Fitting a minibinder to L-threonylcarbamoyladenylate synthase

The surface this binder covers is a patch of short helices and loops, where nonpolar side chains lie among glutamates and lysines. It belongs to the target, L-threonylcarbamoyladenylate synthase from the Terrabacteria group. Nothing here is measured in a lab: the structures are computed, as is the score that judges each effect.

Target sequence: MFIDSHNQISKEKLRGKVIAYPTDTVFGIGAMIDDLEAINKIYKLKKRSSDKPLAILASKVEDILPYIEMPSEDIFNIMKKYWPGALTIIFKKKHSISSQVVSKIDTIAFRIPNNAITLNILEKTGPLATTSVNISGDNPINTYQEIDKLFGDKIDYLFVKNVNSSNISSTIIDVSDNHLKIVRQGEIKIL

Starting binder: MKGLSPKEFFEKGSLKLAIHDLKNGLYIGEDMTEEEFLEEFKKLLKEGKAKEAKEFYNKYIEQ

Predicted structure:
Amino acid sequence: MFIDSHNQISKEKLRGKVIAYPTDTVFGIGAMIDDLEAINKIYKLKKRSSDKPLAILASKVEDILPYIEMPSEDIFNIMKKYWPGALTIIFKKKHSISSQVVSKIDTIAFRIPNNAITLNILEKTGPLATTSVNISGDNPINTYQEIDKLFGDKIDYLFVKNVNSSNISSTIIDVSDNHLKIVRQGEIKIL
Amino acid sequence: MKGLSPKEFFEKGSLKLAIHDLKNGLYIGEDMTEEEFLEEFKKLLKEGKAKEAKEFYNKYIEQ
């Protein structure tokens, strides 16, 4: 189903289903993080790369807090300073979170993307476990027309609004063991 | 949480996190009630005792 507004989506409509939507980097295919049926569809769609944990995109910090162990004040300051932005933070996962949306490892990765369209979608759906869609050896997929061509029969909702992906590479930090490790240095420099 | 100072962001975020944990049944304290835990946790946050607040949280909330 083609949609062009965040008002056409909700948690109820997305139940058991997957959405292709623009992000602050590339187009993503996402499912609600508590929706095992929908998440399994993502892993089947990504049949070659099912071993990579899904990053979770959220609209606000309040939606992240239930899933993580309490971070230090310094990490709260990093969240406030750089989110929304091209920063992924790997947290220690709260033990009570044992769903298949996160791997059996004890970490969970979140980002609050700096893209108004993306944030408006996430406000309607809540956090989405998201896989990026790239053509191997090619530029990232930036258009809904390419997504429809490659994945149209496997996606329940396709957001038909192209946005300019920034050429900004995301920074990834890991704070899961009580100190900050830079996993990948992108454009955001943690000071 | 938009528009908060760094201190307020840490305090409110930490308190919201603890409240979610209590709602999920993760309180393991035996020497105080959940309400008494929240009062002391909030006090430590307001006093700027961030390390003590995290240590207190870790003592009473199942990880």

The binder has 63 residues and three helices. Its first helix lies along target Leu65, Met70 and Phe76, and its third also meets Met70. Every edit is to the binder, and each step starts from, and is compared with, the best design so far.

Q: What happens with leucine 4 to methionine, phenylalanine 9 to leucine and leucine 17 to asparagine together?

A: Computed binding drops sharply, and no reliable pose emerges. Originally, the backbone of Leu4 hydrogen-bonds to target Lys80, Phe9 rests against target Val61, Phe76 and Lys80, and Leu17 meets target Leu65 and Met70. Removing a ring and putting a polar amide among nonpolar groups could both hurt, but the edits cannot be separated.

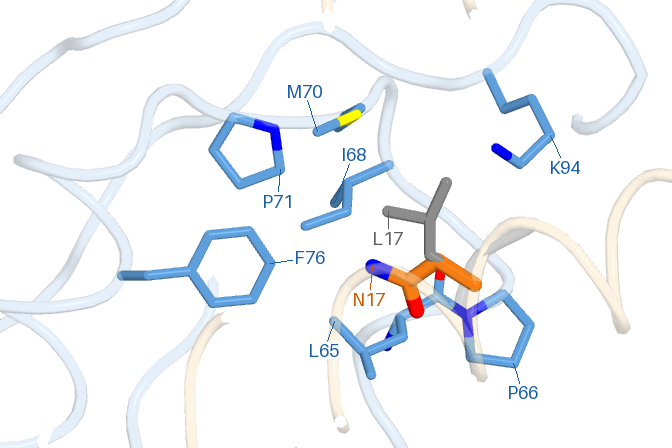
Leucine 17 to asparagine, laid onto the earlier pose near target Leu65 and Met70, with the old side chain gray, the new one orange and target residues blue. Only one of the repeated predictions is pictured each time, with dashes for its possible hydrogen bonds; the text counts only contacts that most of the models share.

Q: How does leucine 17 to phenylalanine fare?

A: It is far inferior by the score. The ring keeps target Leu65 and Met70 and adds Ile68, Glu69 and Pro71. However, binder Phe10 and Phe41 lose target Met70, and binder Pro6 loses target Lys80. A rigid ring may make room for itself at its neighbours' expense.

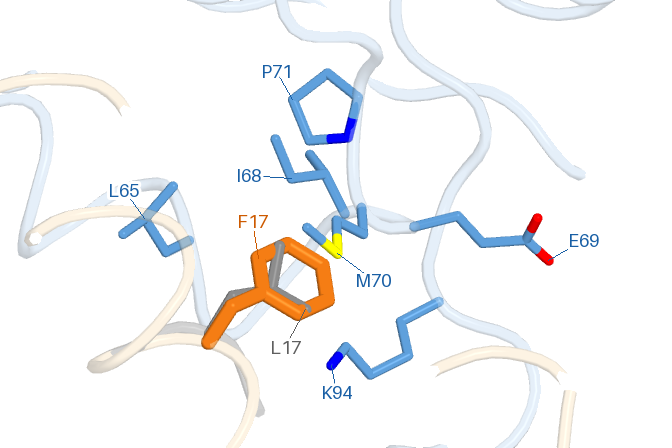
Leucine 17 to phenylalanine beside target Leu65, Ile68, Glu69, Met70 and Pro71.

Q: What about proline 6 to phenylalanine, serine 14 to glutamine and lysine 16 to glutamine?

A: The result is a large predicted loss. The binder shifts: position 6 moves from target Lys80 to Ser72, Glu73 and Phe76, and position 16 from target Glu62 to Leu65 and Pro66. Gln14 only grazes target Met70. Losing the proline's rigidity or the lysine's charge near a glutamate might contribute, though neither is tested alone here.

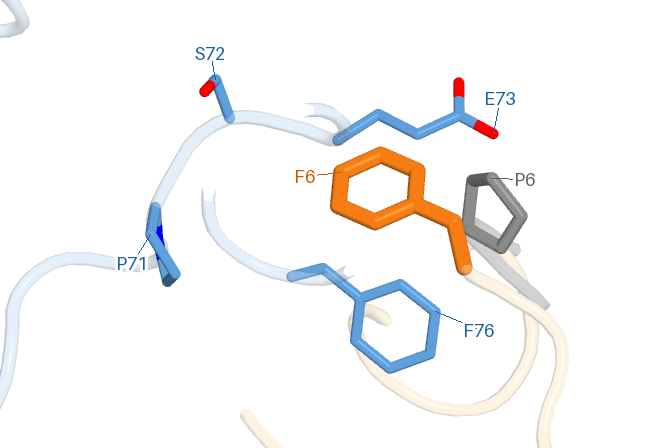
Proline 6 to phenylalanine near target Ser72, Glu73 and Phe76, with the old binder laid onto the new pose.

Q: What does leucine 17 to methionine do?

A: Computed binding goes up, and this becomes the best design so far. Met17 keeps target Leu65 and Met70 and reaches Ile68 and Pro71. Binder Ser14 takes up contact with target Met70 as Phe10 gives it up. Methionine is nonpolar but unbranched and flexible, so it probably fits a space that phenylalanine crowds.

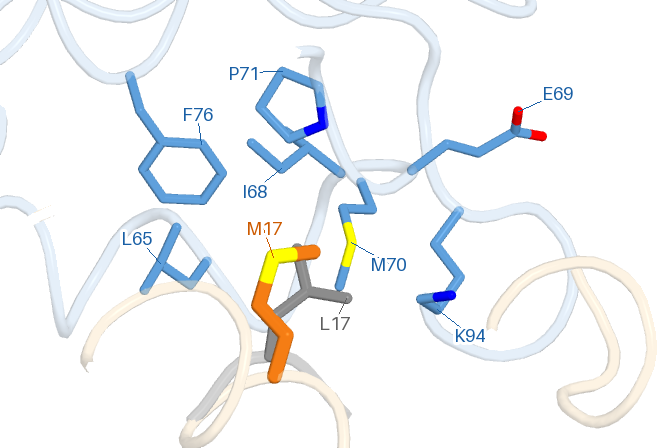
Leucine 17 to methionine among target Leu65, Ile68, Met70 and Pro71.

Q: And proline 6 to leucine?

A: This brings a large predicted loss. Leu6 still touches target Lys80 and adds Asn77, so the contacts do not explain it. Proline may matter for shaping the start of the first helix.

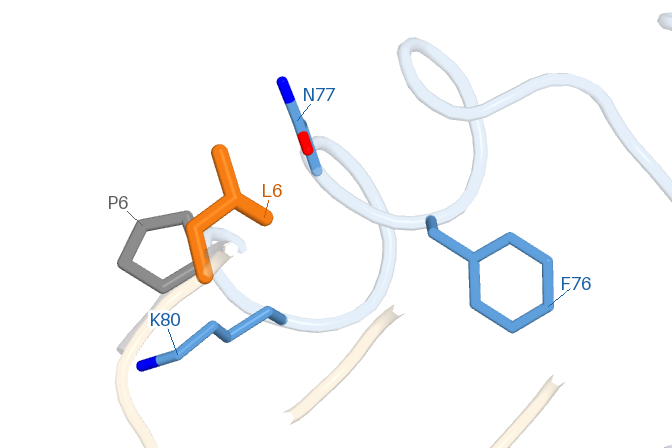
Proline 6 to leucine beside target Asn77 and Lys80.

Q: How does tyrosine 57 to phenylalanine turn out?

A: Computed binding falls steeply, leaving no trustworthy pose. In the best design so far, Tyr57 lies against target Met70 and hydrogen-bonds to target Lys94. The edit removes only the hydroxyl, which suggests that this bond helps anchor the third helix.

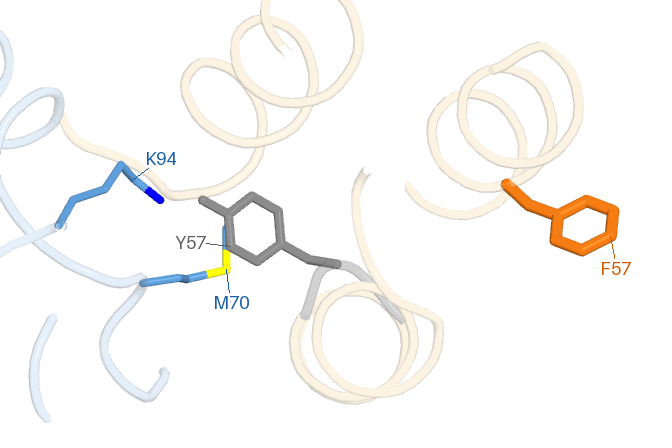
Tyrosine 57 to phenylalanine, laid onto the earlier pose near target Met70 and Lys94.

Q: What follows from phenylalanine 9 to valine?

A: The variant is much inferior by the score. Val9 keeps target Phe76 and Lys80 but trades Val61 for Asn77, while binder Met1 loses its hold on target Glu62. The short side chain apparently cannot span the nonpolar surface that the ring covers.

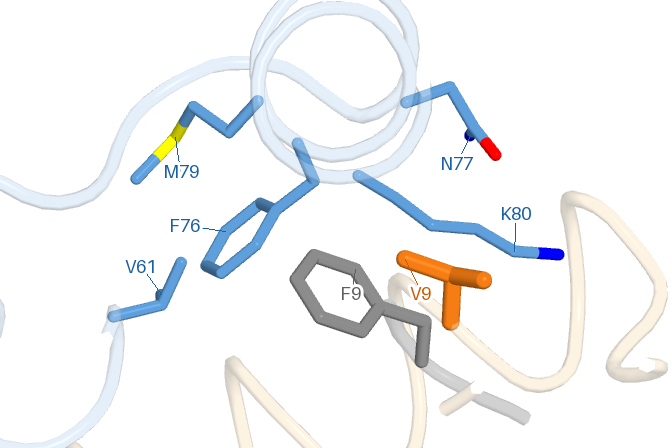
Phenylalanine 9 to valine near target Val61, Phe76, Asn77 and Lys80.

Q: What is the effect of glutamate 62 to lysine, in the binder's tail?

A: It gives a predicted gain and is carried forward. The glutamate only brushes target Ser96, whereas the lysine lies against it and forms a backbone hydrogen bond. No salt bridge appears at this position, so the benefit may come from how the tail settles.

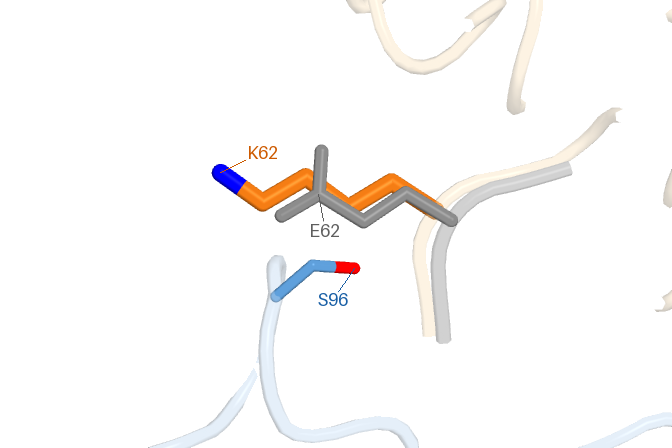
Binder glutamate 62 to lysine beside target Ser96.

Q: What comes of phenylalanine 10 to tyrosine, glycine 13 to alanine and serine 14 to alanine?

A: The trio is superior by the score, and all three edits stay. Tyr10 meets target Glu73 and Phe76, as phenylalanine does. Ala13 now rests on target Phe76 and Ala14 on target Met70, where their predecessors make only glancing contact. Alanine favors helices and could fill small gaps, but no single edit can take the credit.

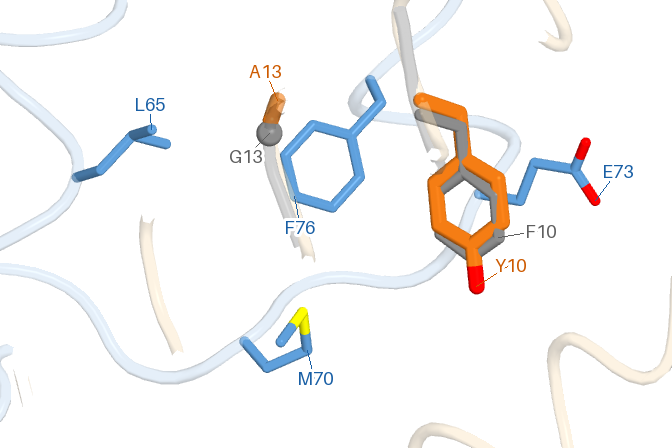
Phenylalanine 10 to tyrosine and glycine 13 to alanine near target Leu65, Met70, Glu73 and Phe76.

Q: How do tyrosine 10 to threonine, methionine 17 to valine and leucine 26 to tyrosine work together?

A: Computed binding goes far down. Thr10 keeps the same partners, but Val17 loses target Ile68 and Tyr26 loses target Ile97. Hydrogen bonds also vanish from binder Tyr57 to target Lys94, and from binder Gln63 to the backbone of target His95 and Ser96. Any of the edits could be responsible.

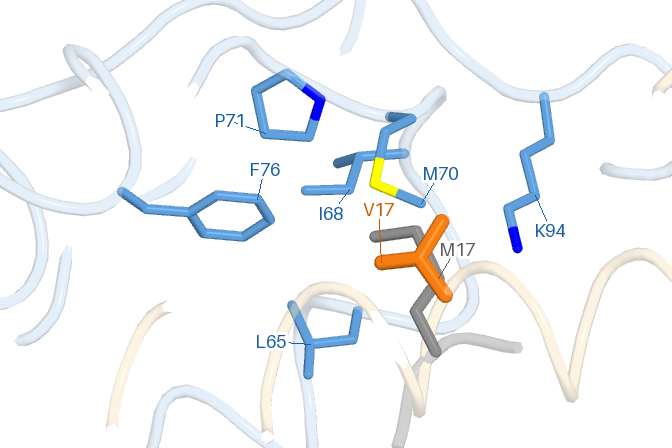
Methionine 17 to valine near target Leu65, Ile68 and Met70.

Q: What about alanine 14 to phenylalanine?

A: A large predicted loss follows. Phe14 still touches target Met70, but binder Met17 loses target Ile68 and binder Ala50 loses target Glu73. The gap here seems to suit a small side chain, with a ring disturbing the surrounding fit.

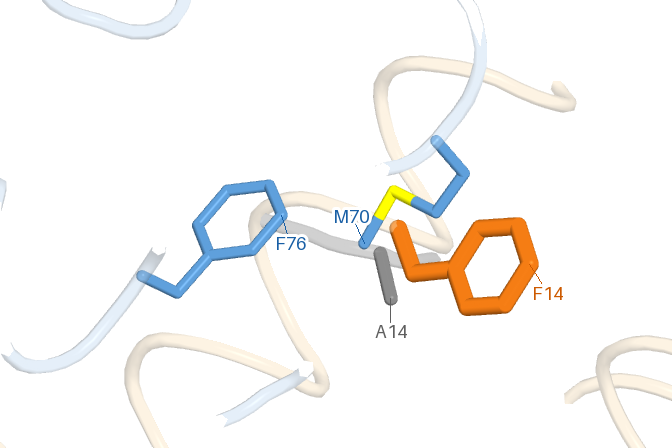
Alanine 14 to phenylalanine beside target Met70 and Phe76.

Q: How does tyrosine 10 to tryptophan compare?

A: It is inferior by the score. Trp10 keeps target Glu73 and Phe76, and binder Phe41 gains contact with target Met70. The contacts reveal no cause, though the double ring may be too bulky.

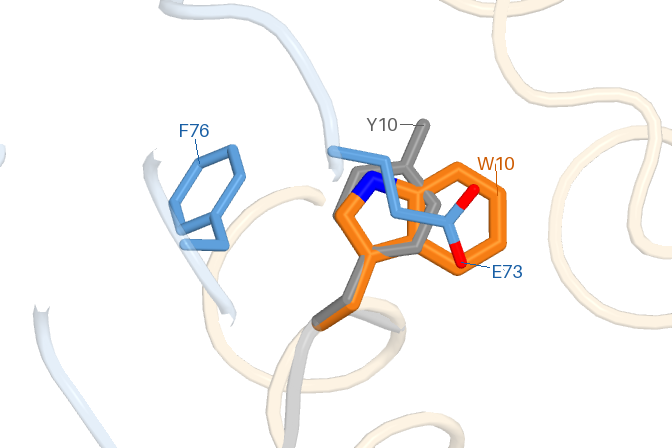
Tyrosine 10 to tryptophan beside target Glu73 and Phe76.

Q: And tyrosine 10 to leucine?

A: Computed binding is about level, so tyrosine stays. Leu10 meets the same target residues, Glu73 and Phe76. Neither an aromatic ring nor a hydroxyl appears essential here, and a medium-sized nonpolar group seems enough.

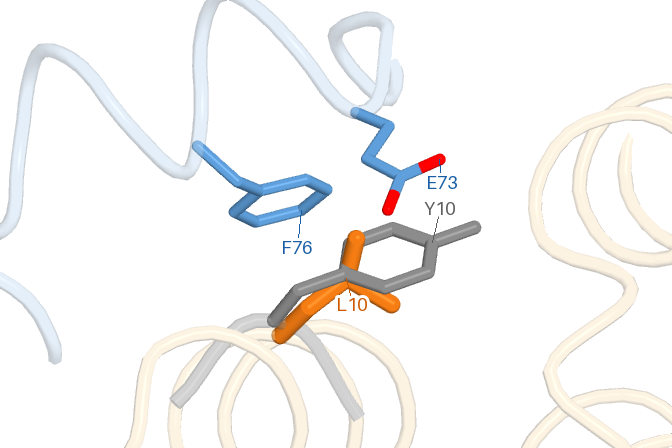
Tyrosine 10 to leucine beside target Glu73 and Phe76.

Q: What does tyrosine 10 to lysine bring?

A: It brings a large predicted loss. Lys10 keeps both partners and even forms a salt bridge with target Glu73. That pairing may not repay the cost of placing a charge against the nonpolar ring of target Phe76.

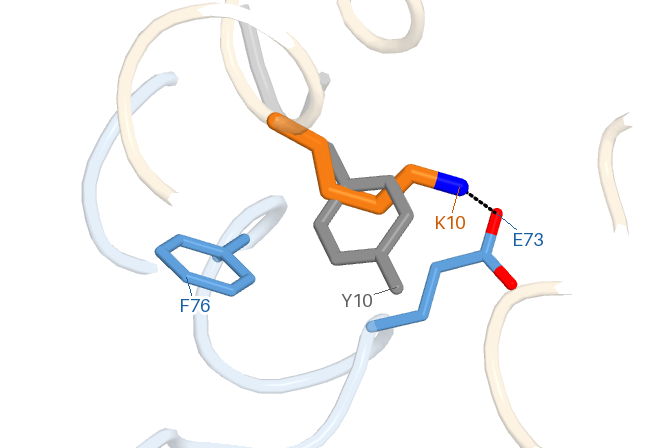
Tyrosine 10 to lysine beside target Glu73 and Phe76.

Q: What happens with methionine 17 to phenylalanine, phenylalanine 41 to tyrosine and tyrosine 57 to phenylalanine?

A: The combination is far inferior by the score. Phe17 adds target Glu69, position 41 remains at the fringe of target Met70, and Phe57 keeps Met70 but loses the bond to target Lys94. Phenylalanine at 17 and at 57 each fares badly alone in earlier steps, so little can be inferred about Tyr41.

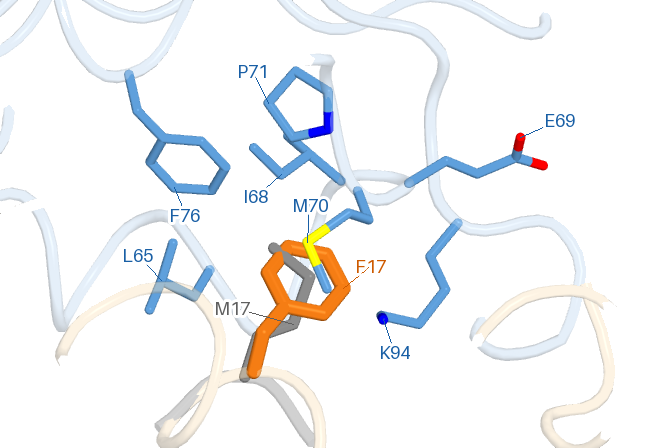
Methionine 17 to phenylalanine among target Leu65, Ile68, Glu69 and Met70.

Q: What is the outcome of alanine 50 to isoleucine?

A: Computed binding goes down sharply. Ile50 still meets target Glu73, but binder Lys54 loses its hydrogen bond to target Asn178, and binder Gln63 loses one to target Ser96. The branched side chain may nudge the third helix and tail out of place.

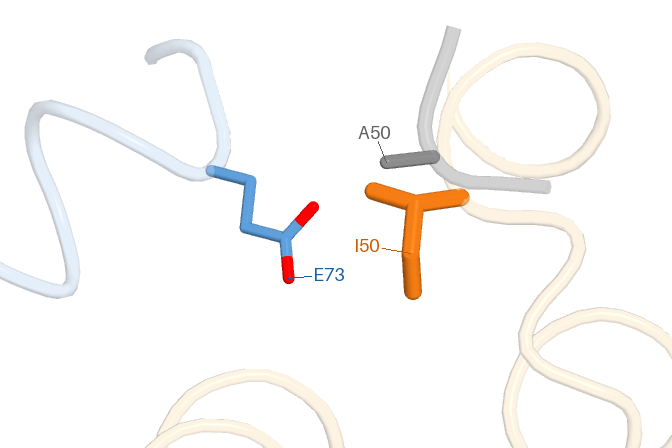
Alanine 50 to isoleucine beside target Glu73.

The best design overall carries Tyr10, Ala13, Ala14, Met17 and Lys62. It is far superior to the start by the score, and its interface is predicted with confidence.

Final binder: MKGLSPKEFYEKAALKMAIHDLKNGLYIGEDMTEEEFLEEFKKLLKEGKAKEAKEFYNKYIKQ

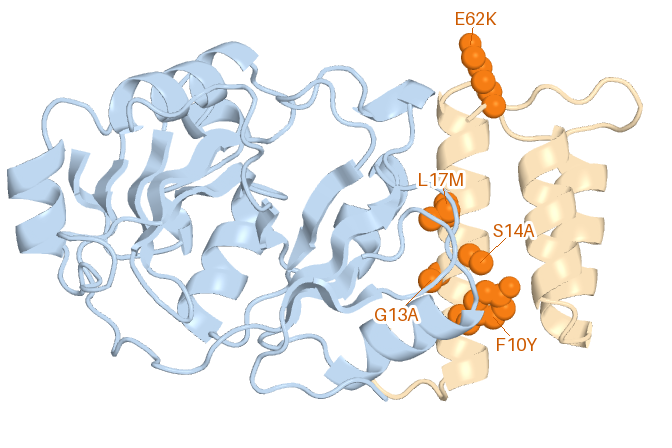
The final complex, with the target pale blue, the binder pale orange and side chains that differ from the start as orange spheres.

The predictions favor a binder that fits closely over target Leu65, Ile68, Met70 and Phe76. On the binder, that means flexible, nonpolar methionine at 17, phenylalanine at 9, and tyrosine or leucine at 10. Proline suits 6, and small side chains suit 14 and 50, with alanine at 13 supported only as part of a group. At the polar edge, they favor Tyr57 bonding to target Lys94, and lysine at 62 in a tail that follows target His95 and Ser96. Binder Lys54, never edited, adds bonds to target Asn178 and the backbone of Met70.

The predictions disfavor phenylalanine at binder positions 14 and 17, isoleucine at 50, valine at 9, leucine at 6, lysine or tryptophan at 10, and loss of the hydroxyl at 57. On this surface, an extra contact or salt bridge is no assurance of better computed binding.